# Mutating a helical minibinder against a Paenibacillus N-acetyltransferase

The site on this RimJ/RimL family N-acetyltransferase from Paenibacillus posed a mixed chemical problem: its helices and loops set nonpolar side chains among carboxylates and polar groups. A 68-residue minibinder had to cover the former while accommodating the latter. All structures and binding effects described here were computed, and none was measured.

Target: MPRLYGNRIMLREYQTEDYACMREWVNEPEIVDCLSDVFLYPQTAHDTRKFLDAVIERENEDHRGFVIADLETSVYMGQIDLFSFDWRSRVAEMGMVIGNPALHGLGFGSEAIRLLQQFAFNQLNLNRLELKVHADNAKAIRCYINCGFQEEGRLRDRHFANGKYNDLILMSILKREYDAREGSSV

Starting binder: SRVERFRAEMDEILDAARRDPSQENRAAQFSDILRYLLEIEKLDLSDDEREELREIALEAMDALRAIA

This is the structural model for those sequences.
Amino acid sequence: MPRLYGNRIMLREYQTEDYACMREWVNEPEIVDCLSDVFLYPQTAHDTRKFLDAVIERENEDHRGFVIADLETSVYMGQIDLFSFDWRSRVAEMGMVIGNPALHGLGFGSEAIRLLQQFAFNQLNLNRLELKVHADNAKAIRCYINCGFQEEGRLRDRHFANGKYNDLILMSILKREYDAREGSSV
Amino acid sequence: SRVERFRAEMDEILDAARRDPSQENRAAQFSDILRYLLEIEKLDLSDDEREELREIALEAMDALRAIA
């Protein structure tokens, strides 16, 4: 899978050296509380190593991921993934984490999403890209809207975290909507 | 002060990158800035001091990009 180059970041393959940067956030509540139940328990060094080895070896056909890295230095800043592929319907789900809260709100996530959309629609020939986001995550929702995603539904009490239920917002973008935003390709 | 010492630390990171602008060294310096940013979030600081330290670190991160 080719690397994808933006203005300030690139999307690249996972590397063994990413381990140290990943360890910095996998147990940080501010980052992980909105993420999957994998982070419900403290992540051990073994858990992080096992995940990294699995994605480097591409053990799961239903999951393909990129590291969000600084364009100039290649340093890990986060990750953005595609999963739950349905190739007949040409659909996938995406997820993203930027592992340092100080980097949130600076446009890195939007840049990563636009690069992923380019890959998903123009290389994988997907027709639909979808995601789920916590309803109270206004910053992420605004980011996805700015990248052309549209809200399709609200999944009530879909995720339990920190002693309470949270709604998940289902959002999506279609290839024809992506094409219209990028201007027509010839 | 803590702010002055932190600014000096960021200046040293940039000076180190200017002395050796190899990708390996720039990556090490960039990683150090990211670690400082995480530490700032954990320290028991006033909101004003935290924001000031954060801005200094982000400025250093942007300046490091220009050293390529």
């Amino acid at each position: 899978m080719p690397r994808l180059y933006g203005n300030r970041i690139m999307l690249r393959e996972y590397q063994t050296e990413d381990y140290a940067c990943m360890r910095e956030w996998v147990n940080e509540p501010e980052i992980v509380d909105c993420l999957s139940d994998v982070f419900l328990y403290p992540q051990t060094a073994h858990d992080t190593r096992k995940f990294l080895d699995a994605v480097i070896e591409r053990e799961n056909e239903d999951h393909r991921g990129f590291v969000i890295a600084d364009l100039e230095t290649s340093v890990y800043m986060g990750q953005i993934d595609l999963f739950s592929f349905d190739w007949r319907s040409r659909v996938a789900e995406m997820g993203m984490v930027i592992g340092n809260p100080a980097l949130h709100g600076l446009g890195f996530g939007s840049e990563a999403i636009r690069l992923l959309q380019q890959f998903a629609f123009n290389q994988l020939n997907l027709n639909r890209l979808e995601l789920k986001v916590h309803a109270d995550n206004a910053k992420a929702i605004r980011c996805y809207i700015n990248c052309g995603f549209q809200e399709e539904g609200r999944l009530r009490d879909r995720h339990f975290a920190n002693g309470k239920y949270n709604d998940l917002i289902l959002m999506s973008i279609l290839k024809r909507e992506y094409d219209a935003r990028e201007g027509s390709s010839v | 002060s803590r702010v002055e010492r932190f600014r000096a630390e960021m200046d040293e990171i940039l000076d180190a990158a200017r002395r050796d602008p190899s990708q390996e060294n720039r990556a090490a310096q960039f990683s150090d800035i990211l670690r400082y940013l995480l530490e700032i979030e954990k320290l028991d600081l006033s909101d004003d001091e935290r924001e000031e330290l954060r801005e200094i670190a982000l400025e250093a991160m942007d300046a490091l990009r220009a050293i390529a």

Every mutation was in the binder, and each design was made from and compared with the baseline, the best design up to that point.

## 1. Ile13, Ile33 and Asp62

Ile13 was changed to Ala, Ile33 to Phe and Asp62 to Arg, all positions without steady target contact. The design was predicted to impair binding. The replacements made no steady contact either, but binder Arg54 and Met61 lost target Ala102 and Leu103, respectively, while contacts formed elsewhere. Altered packing within the binder may have been responsible.

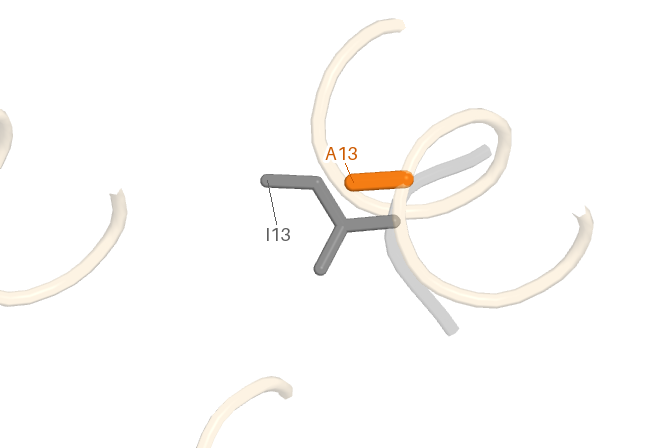
Ile13 to Ala, with the old side chain gray and the new orange; target residues, blue in close-ups, are too distant to appear. Here and below, any dashes link polar atoms that lie close in one sampled model; only those that persist from model to model count as bonds in the text.

## 2. Leu34, Lys42 and Arg65

This design combined Leu34 to Tyr, Lys42 to Tyr and Arg65 to Trp. Leu34 had touched target Leu103 and hydrogen-bonded through backbone to target Asn100; Lys42 and Arg65 had formed salt bridges with target Glu28 and Asp70, respectively. The combination was predicted to be severely damaging. No reliable pose emerged, perhaps because aromatic rings could replace neither charge pair.

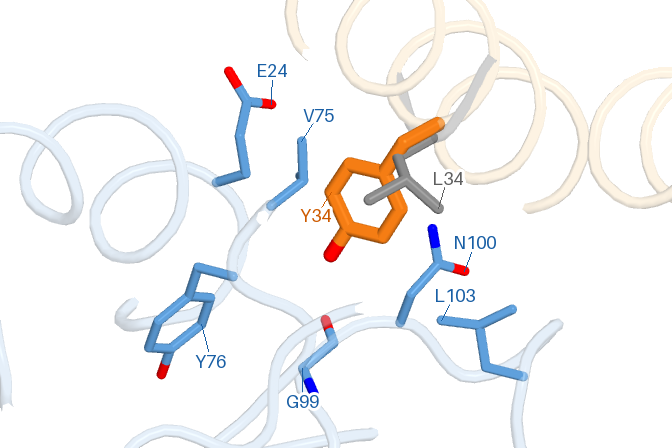
Leu34 to Tyr, overlaid on the baseline pose near target Val75, Asn100 and Leu103.

## 3. Gln23, Lys42 and Arg65

Gln23 to Thr, at a position grazing the target's Glu72–Ser74 loop, accompanied Lys42 to Leu and Arg65 to Asp at the two salt bridges. Binding was predicted to be greatly impaired. The binder's placement became uncertain; plausibly, Asp65 repelled target Asp70 while Leu42 left target Glu28 unpaired.

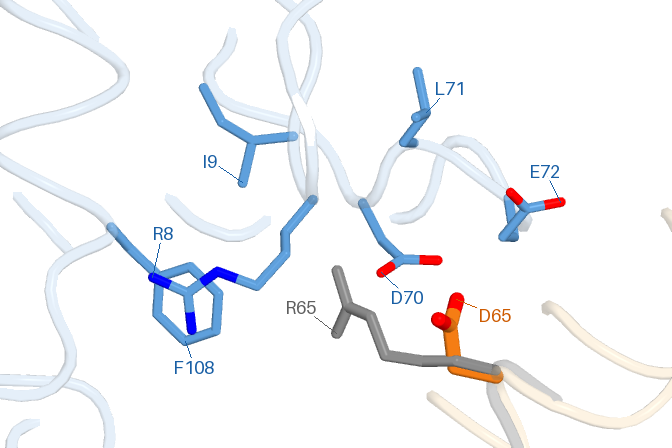
Arg65 to Asp, overlaid on the baseline pose near target Arg8, Asp70 and Glu72.

## 4. Leu34, Lys42 and Arg65

Leu34, against target Leu103, became Arg, while the salt-bridging Lys42 and Arg65 both became Tyr. These mutations were predicted to be highly damaging. The complex could not be modelled with confidence. Placing a charge beside a nonpolar side chain may have compounded the loss of both ion pairs.

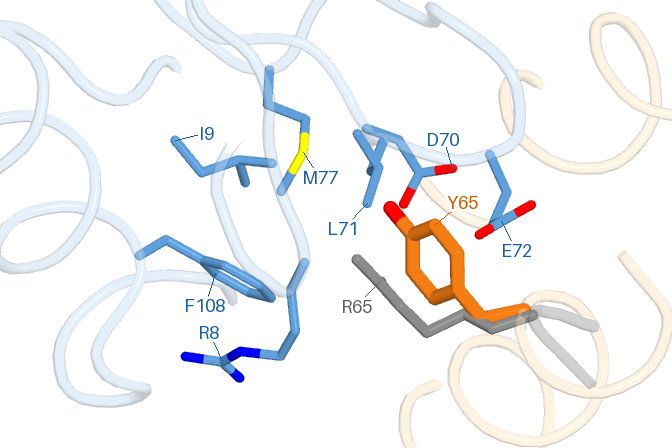
Arg65 to Tyr, overlaid on the baseline pose near target Arg8, Asp70 and Phe108.

## 5. Leu38, Arg54 and Met61

The mutations were Leu38 to Ile, Arg54 to Lys and Met61 to Tyr. The original residues had met, respectively, target Glu24 and Asn100, the backbone of target Ala102, and target Leu103. The design was predicted to impair binding sharply. No dependable arrangement was found, and either isoleucine's branching near the backbone or tyrosine's bulk could have disturbed the fit.

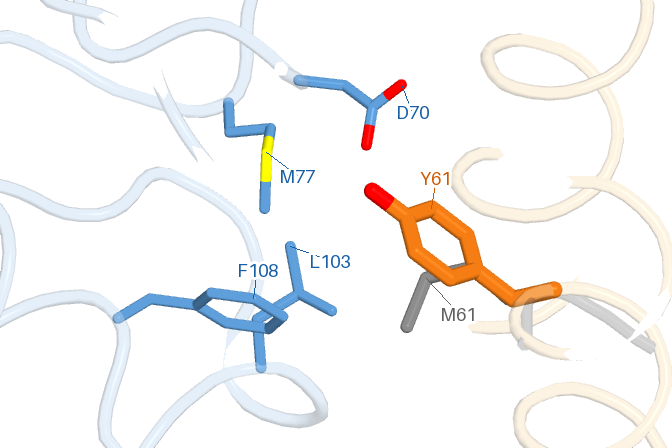
Met61 to Tyr, overlaid on the baseline pose near target Met77, Leu103 and Phe108.

## 6. Ala27, Leu38 and Arg54

Ala27, which brushed target Thr73 and Val75, became Phe. Leu38 to Ile and Arg54 to Gln altered the contacts with target Glu24, Asn100 and Ala102. Together they were predicted to be very damaging. The pose was unresolved; Phe27 may have crowded the target loop, although Ile38 was again present.

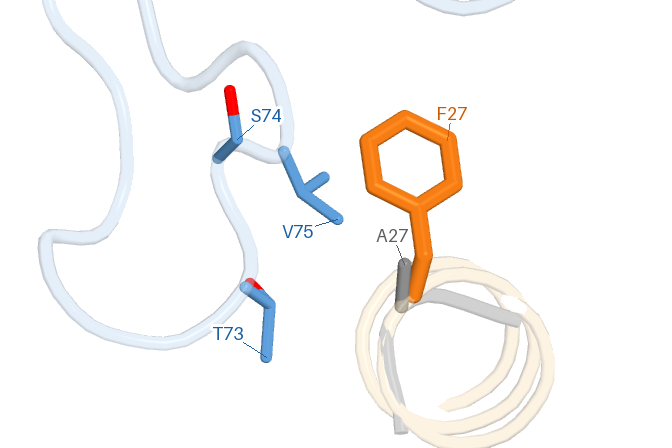
Ala27 to Phe, overlaid on the baseline pose near target Thr73, Ser74 and Val75.

## 7. Ser46, Ala63 and Leu64

Ser46 to Pro lay in a loop, and Ala63 to Val and Leu64 to Val in the third helix; none of these positions had steady target contact. The design was predicted to improve binding and became the baseline. The new residues also stayed off the interface, but binder Arg65 now packed against target Asp70 and Glu72, suggesting an indirect adjustment of its helix.

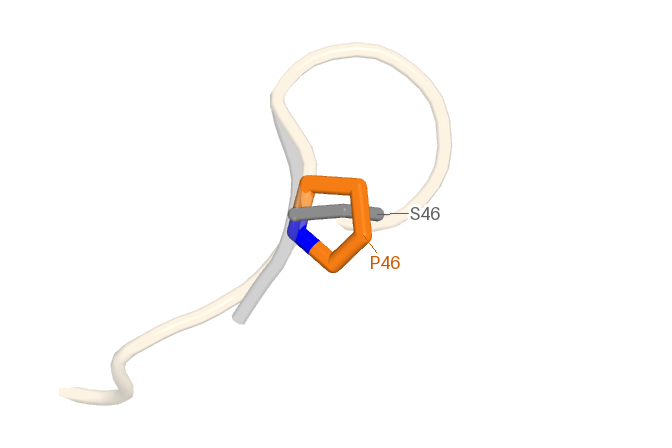
Ser46 to Pro, with no target residue close enough to be drawn.

## 8. Arg35, Met61 and Arg65

Arg35 to Lys and Met61 to Gln changed residues that grazed target Glu24 and packed against target Leu103, respectively. Arg65 to Lys changed one that engaged target Asp70, Glu72 and the Arg8 backbone. The set was predicted to impair binding severely. Although every charge was conserved, no credible pose remained. Lysine may have lacked arginine's reach and hydrogen-bonding capacity, or glutamine may have been too polar.

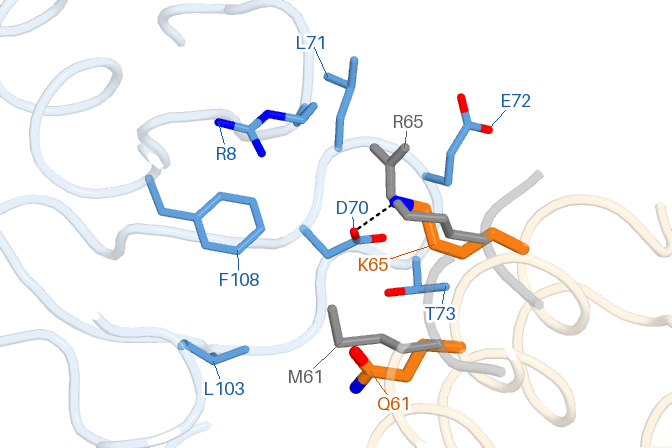
Arg65 to Lys and Met61 to Gln, near target Arg8, Asp70, Glu72 and Leu103.

## 9. Ala27, Leu34 and Leu38

Ala27 to Lys, Leu34 to Ala and Leu38 to Ile ran along the second helix, where the old residues had faced target Val75, Leu103 and Glu24, respectively. The design was predicted to be strongly damaging. Its position on the target was ill defined. Ala34 may have left target Leu103 uncovered, but the accompanying mutations prevented attribution.

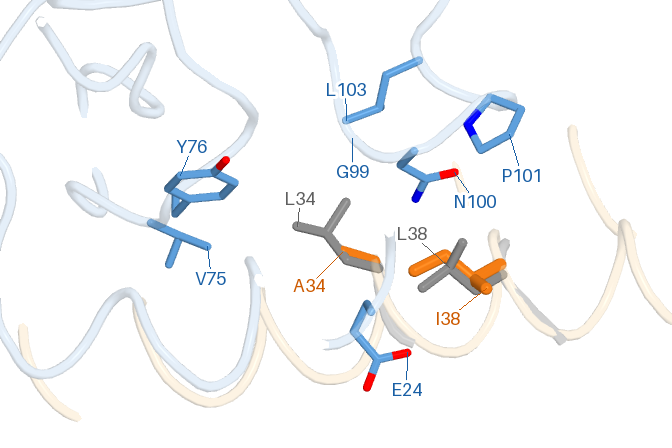
Leu38 to Ile and Leu34 to Ala, near target Glu24, Asn100 and Leu103.

## 10. Ser31 and Leu58

Ser31, marginally in contact with target Val75, became Arg, and Leu58, against target Leu106, became Phe. The pair was predicted to be advantageous and was carried forward. Arg31 packed against target Cys21 and Val75, and Phe58 retained target Leu106. Binder Glu41 reached target Ala102, although Met61 lost target Leu103. Both larger side chains probably covered more nonpolar surface, but their contributions were not separated.

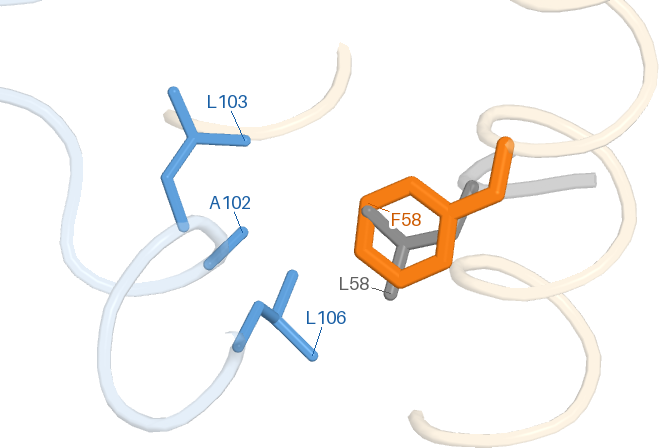
Leu58 to Phe, near target Ala102, Leu103 and Leu106.

## 11. Arg26, Leu43 and Ala57

Arg26, which skimmed target Glu72 and Thr73, became Thr; Leu43 to Ala and Ala57 to Gly lay away from the interface. These mutations were predicted to improve binding and entered the baseline. None made steady target contact. Binder Leu38 gained target Pro101, while Leu37 loosened from target Ala102 and Gln23 lost a hydrogen bond. The contacts did not clearly explain the gain.

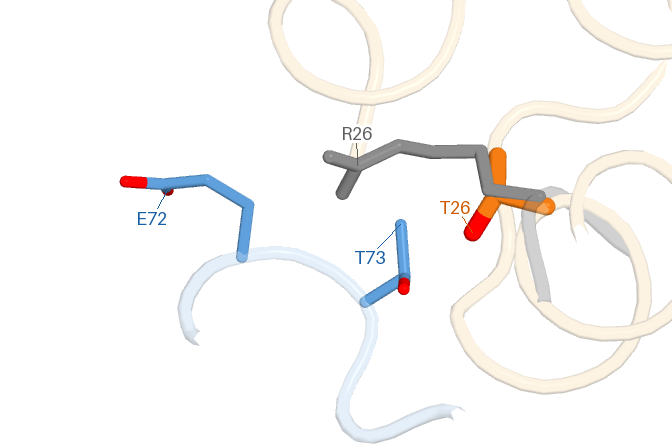
Arg26 to Thr, near target Glu72 and Thr73.

## 12. Asp32, Tyr36 and Leu38

Asp32 to Ala and Tyr36 to Lys, at positions without steady target contact, joined Leu38 to Ala, which shortened a residue resting on target Glu24 and Pro101. Binding was predicted to be greatly impaired. Ala38 only grazed target Asn100, Pro101 and Ala102. That lost packing could have mattered, as could disruption of the binder's own fold.

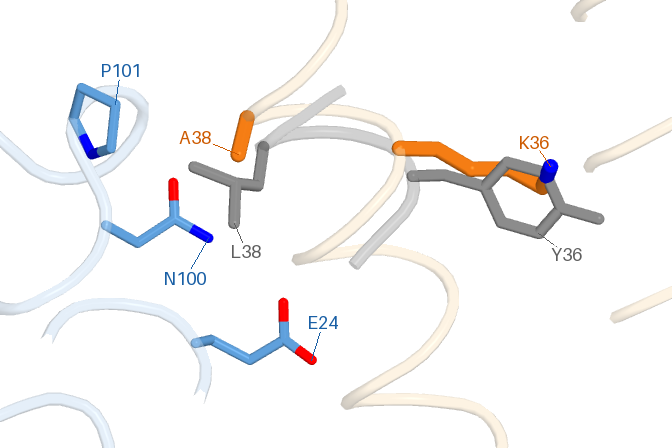
Leu38 to Ala and Tyr36 to Lys, with target Glu24, Asn100 and Pro101.

## 13. Leu37, Leu38 and Phe58

The design combined Leu37 to Tyr, Leu38 to Phe and Phe58 to Ile. Leu37 had lightly touched target Asn100 and Ala102, Leu38 had met target Glu24 and Pro101, and Phe58 target Leu106. It was predicted to be highly damaging. Yet Tyr37 packed against target Ala102, Phe38 additionally reached target Trp25, Glu28, Gly99 and Asn100, and Ile58 kept target Leu106. The broader contact may have reflected crowding of polar groups.

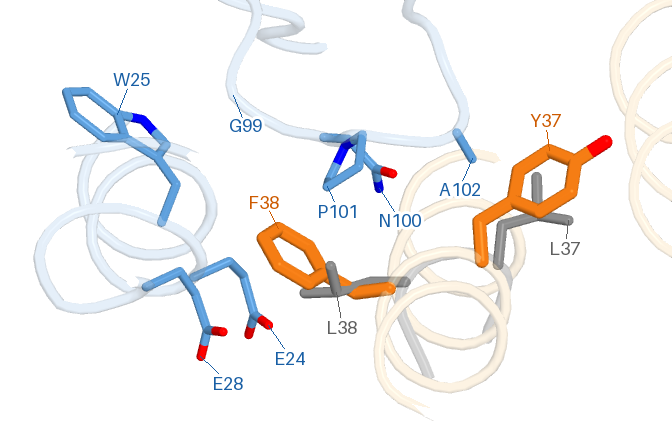
Leu38 to Phe and Leu37 to Tyr, near target Glu24, Trp25, Pro101 and Ala102.

## 14. Glu41 and Phe58

Glu41, against target Pro101 and Ala102, became Asp, and Phe58, against target Leu106, reverted to Leu. The pair was predicted to impair binding. Leu58 kept its partner, but the shorter Asp41 lost target Ala102 and lay near target Glu30. Charge repulsion or loss of the ring may have outweighed contacts gained elsewhere.

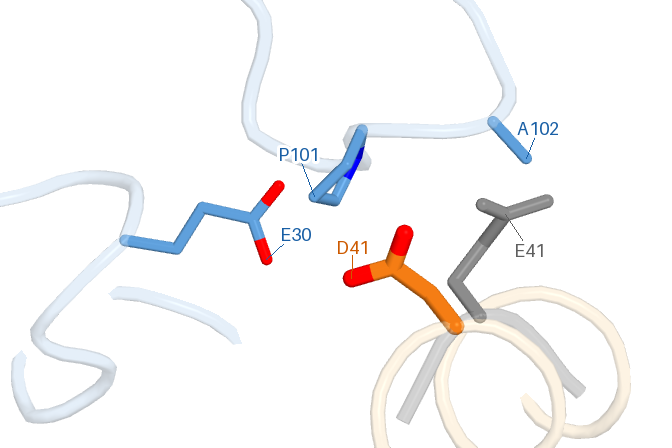
Glu41 to Asp, near target Glu30, Pro101 and Ala102.

## 15. Thr26 and Leu38

Thr26, without steady target contact, reverted to Arg, and Leu38, on target Glu24 and Pro101, became Ala. The mutations were predicted to be tolerated, leaving binding about the same, and were not retained. Both new residues made only glancing contacts, while binder Phe58 gained target Leu103. Unless Arg26 compensated, the damage in design 12 probably involved Ala32 or Lys36.

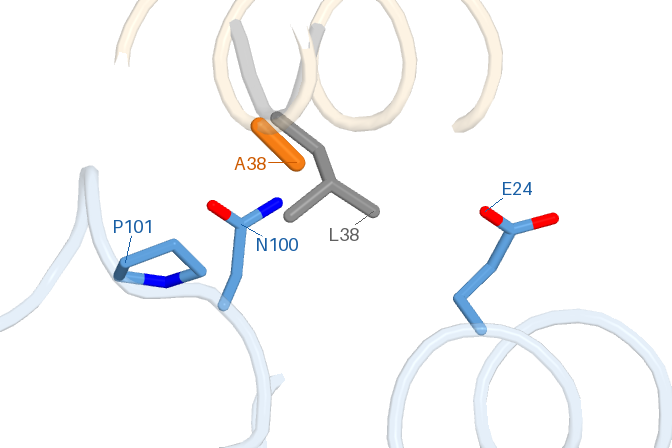
Leu38 to Ala, near target Glu24, Asn100 and Pro101.

## What the predictions favored

Design 11, which accumulated the mutations of designs 7, 10 and 11, was best overall. It had a confidently modelled interface and was predicted to improve binding greatly over the start.

Final binder: SRVERFRAEMDEILDAARRDPSQENTAAQFRDILRYLLEIEKADLPDDEREELREIGFEAMDVVRAIA

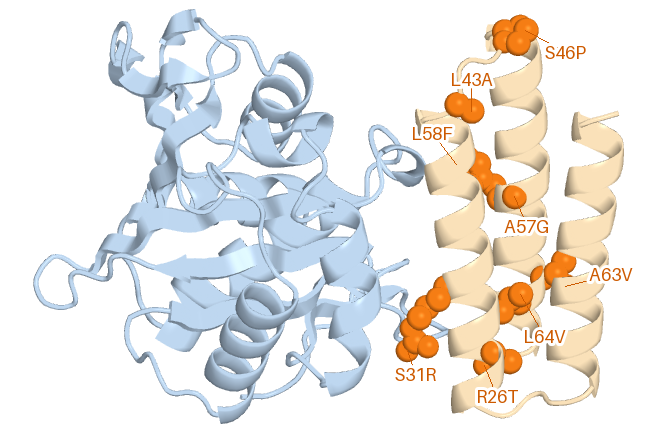
The final complex, with the target pale blue, the binder pale orange and side chains differing from the start as orange spheres.

The predictions favored nonpolar packing bordered by positive charge. Binder Phe30, never varied, covered target Asp70, Thr73 and Val75, while Leu34 met target Leu103 and Phe58 met target Leu106. Long side chains suited binder positions 31 and 41, with Arg against target Cys21 and Val75, and Glu against target Pro101 and Ala102. Binder Arg35, Lys42 and Arg65 paired with target Glu24, Glu28 and Asp70, respectively. Binder position 38 accepted Leu or, in one context, Ala.

Because mutations came in groups, no single one was shown to be harmful. The predictions nevertheless argued against replacing binder Leu34, Lys42 or Arg65, placing Ile or Phe at 38, shortening Glu41 or Phe58, and assuming that positions outside the interface were free to change.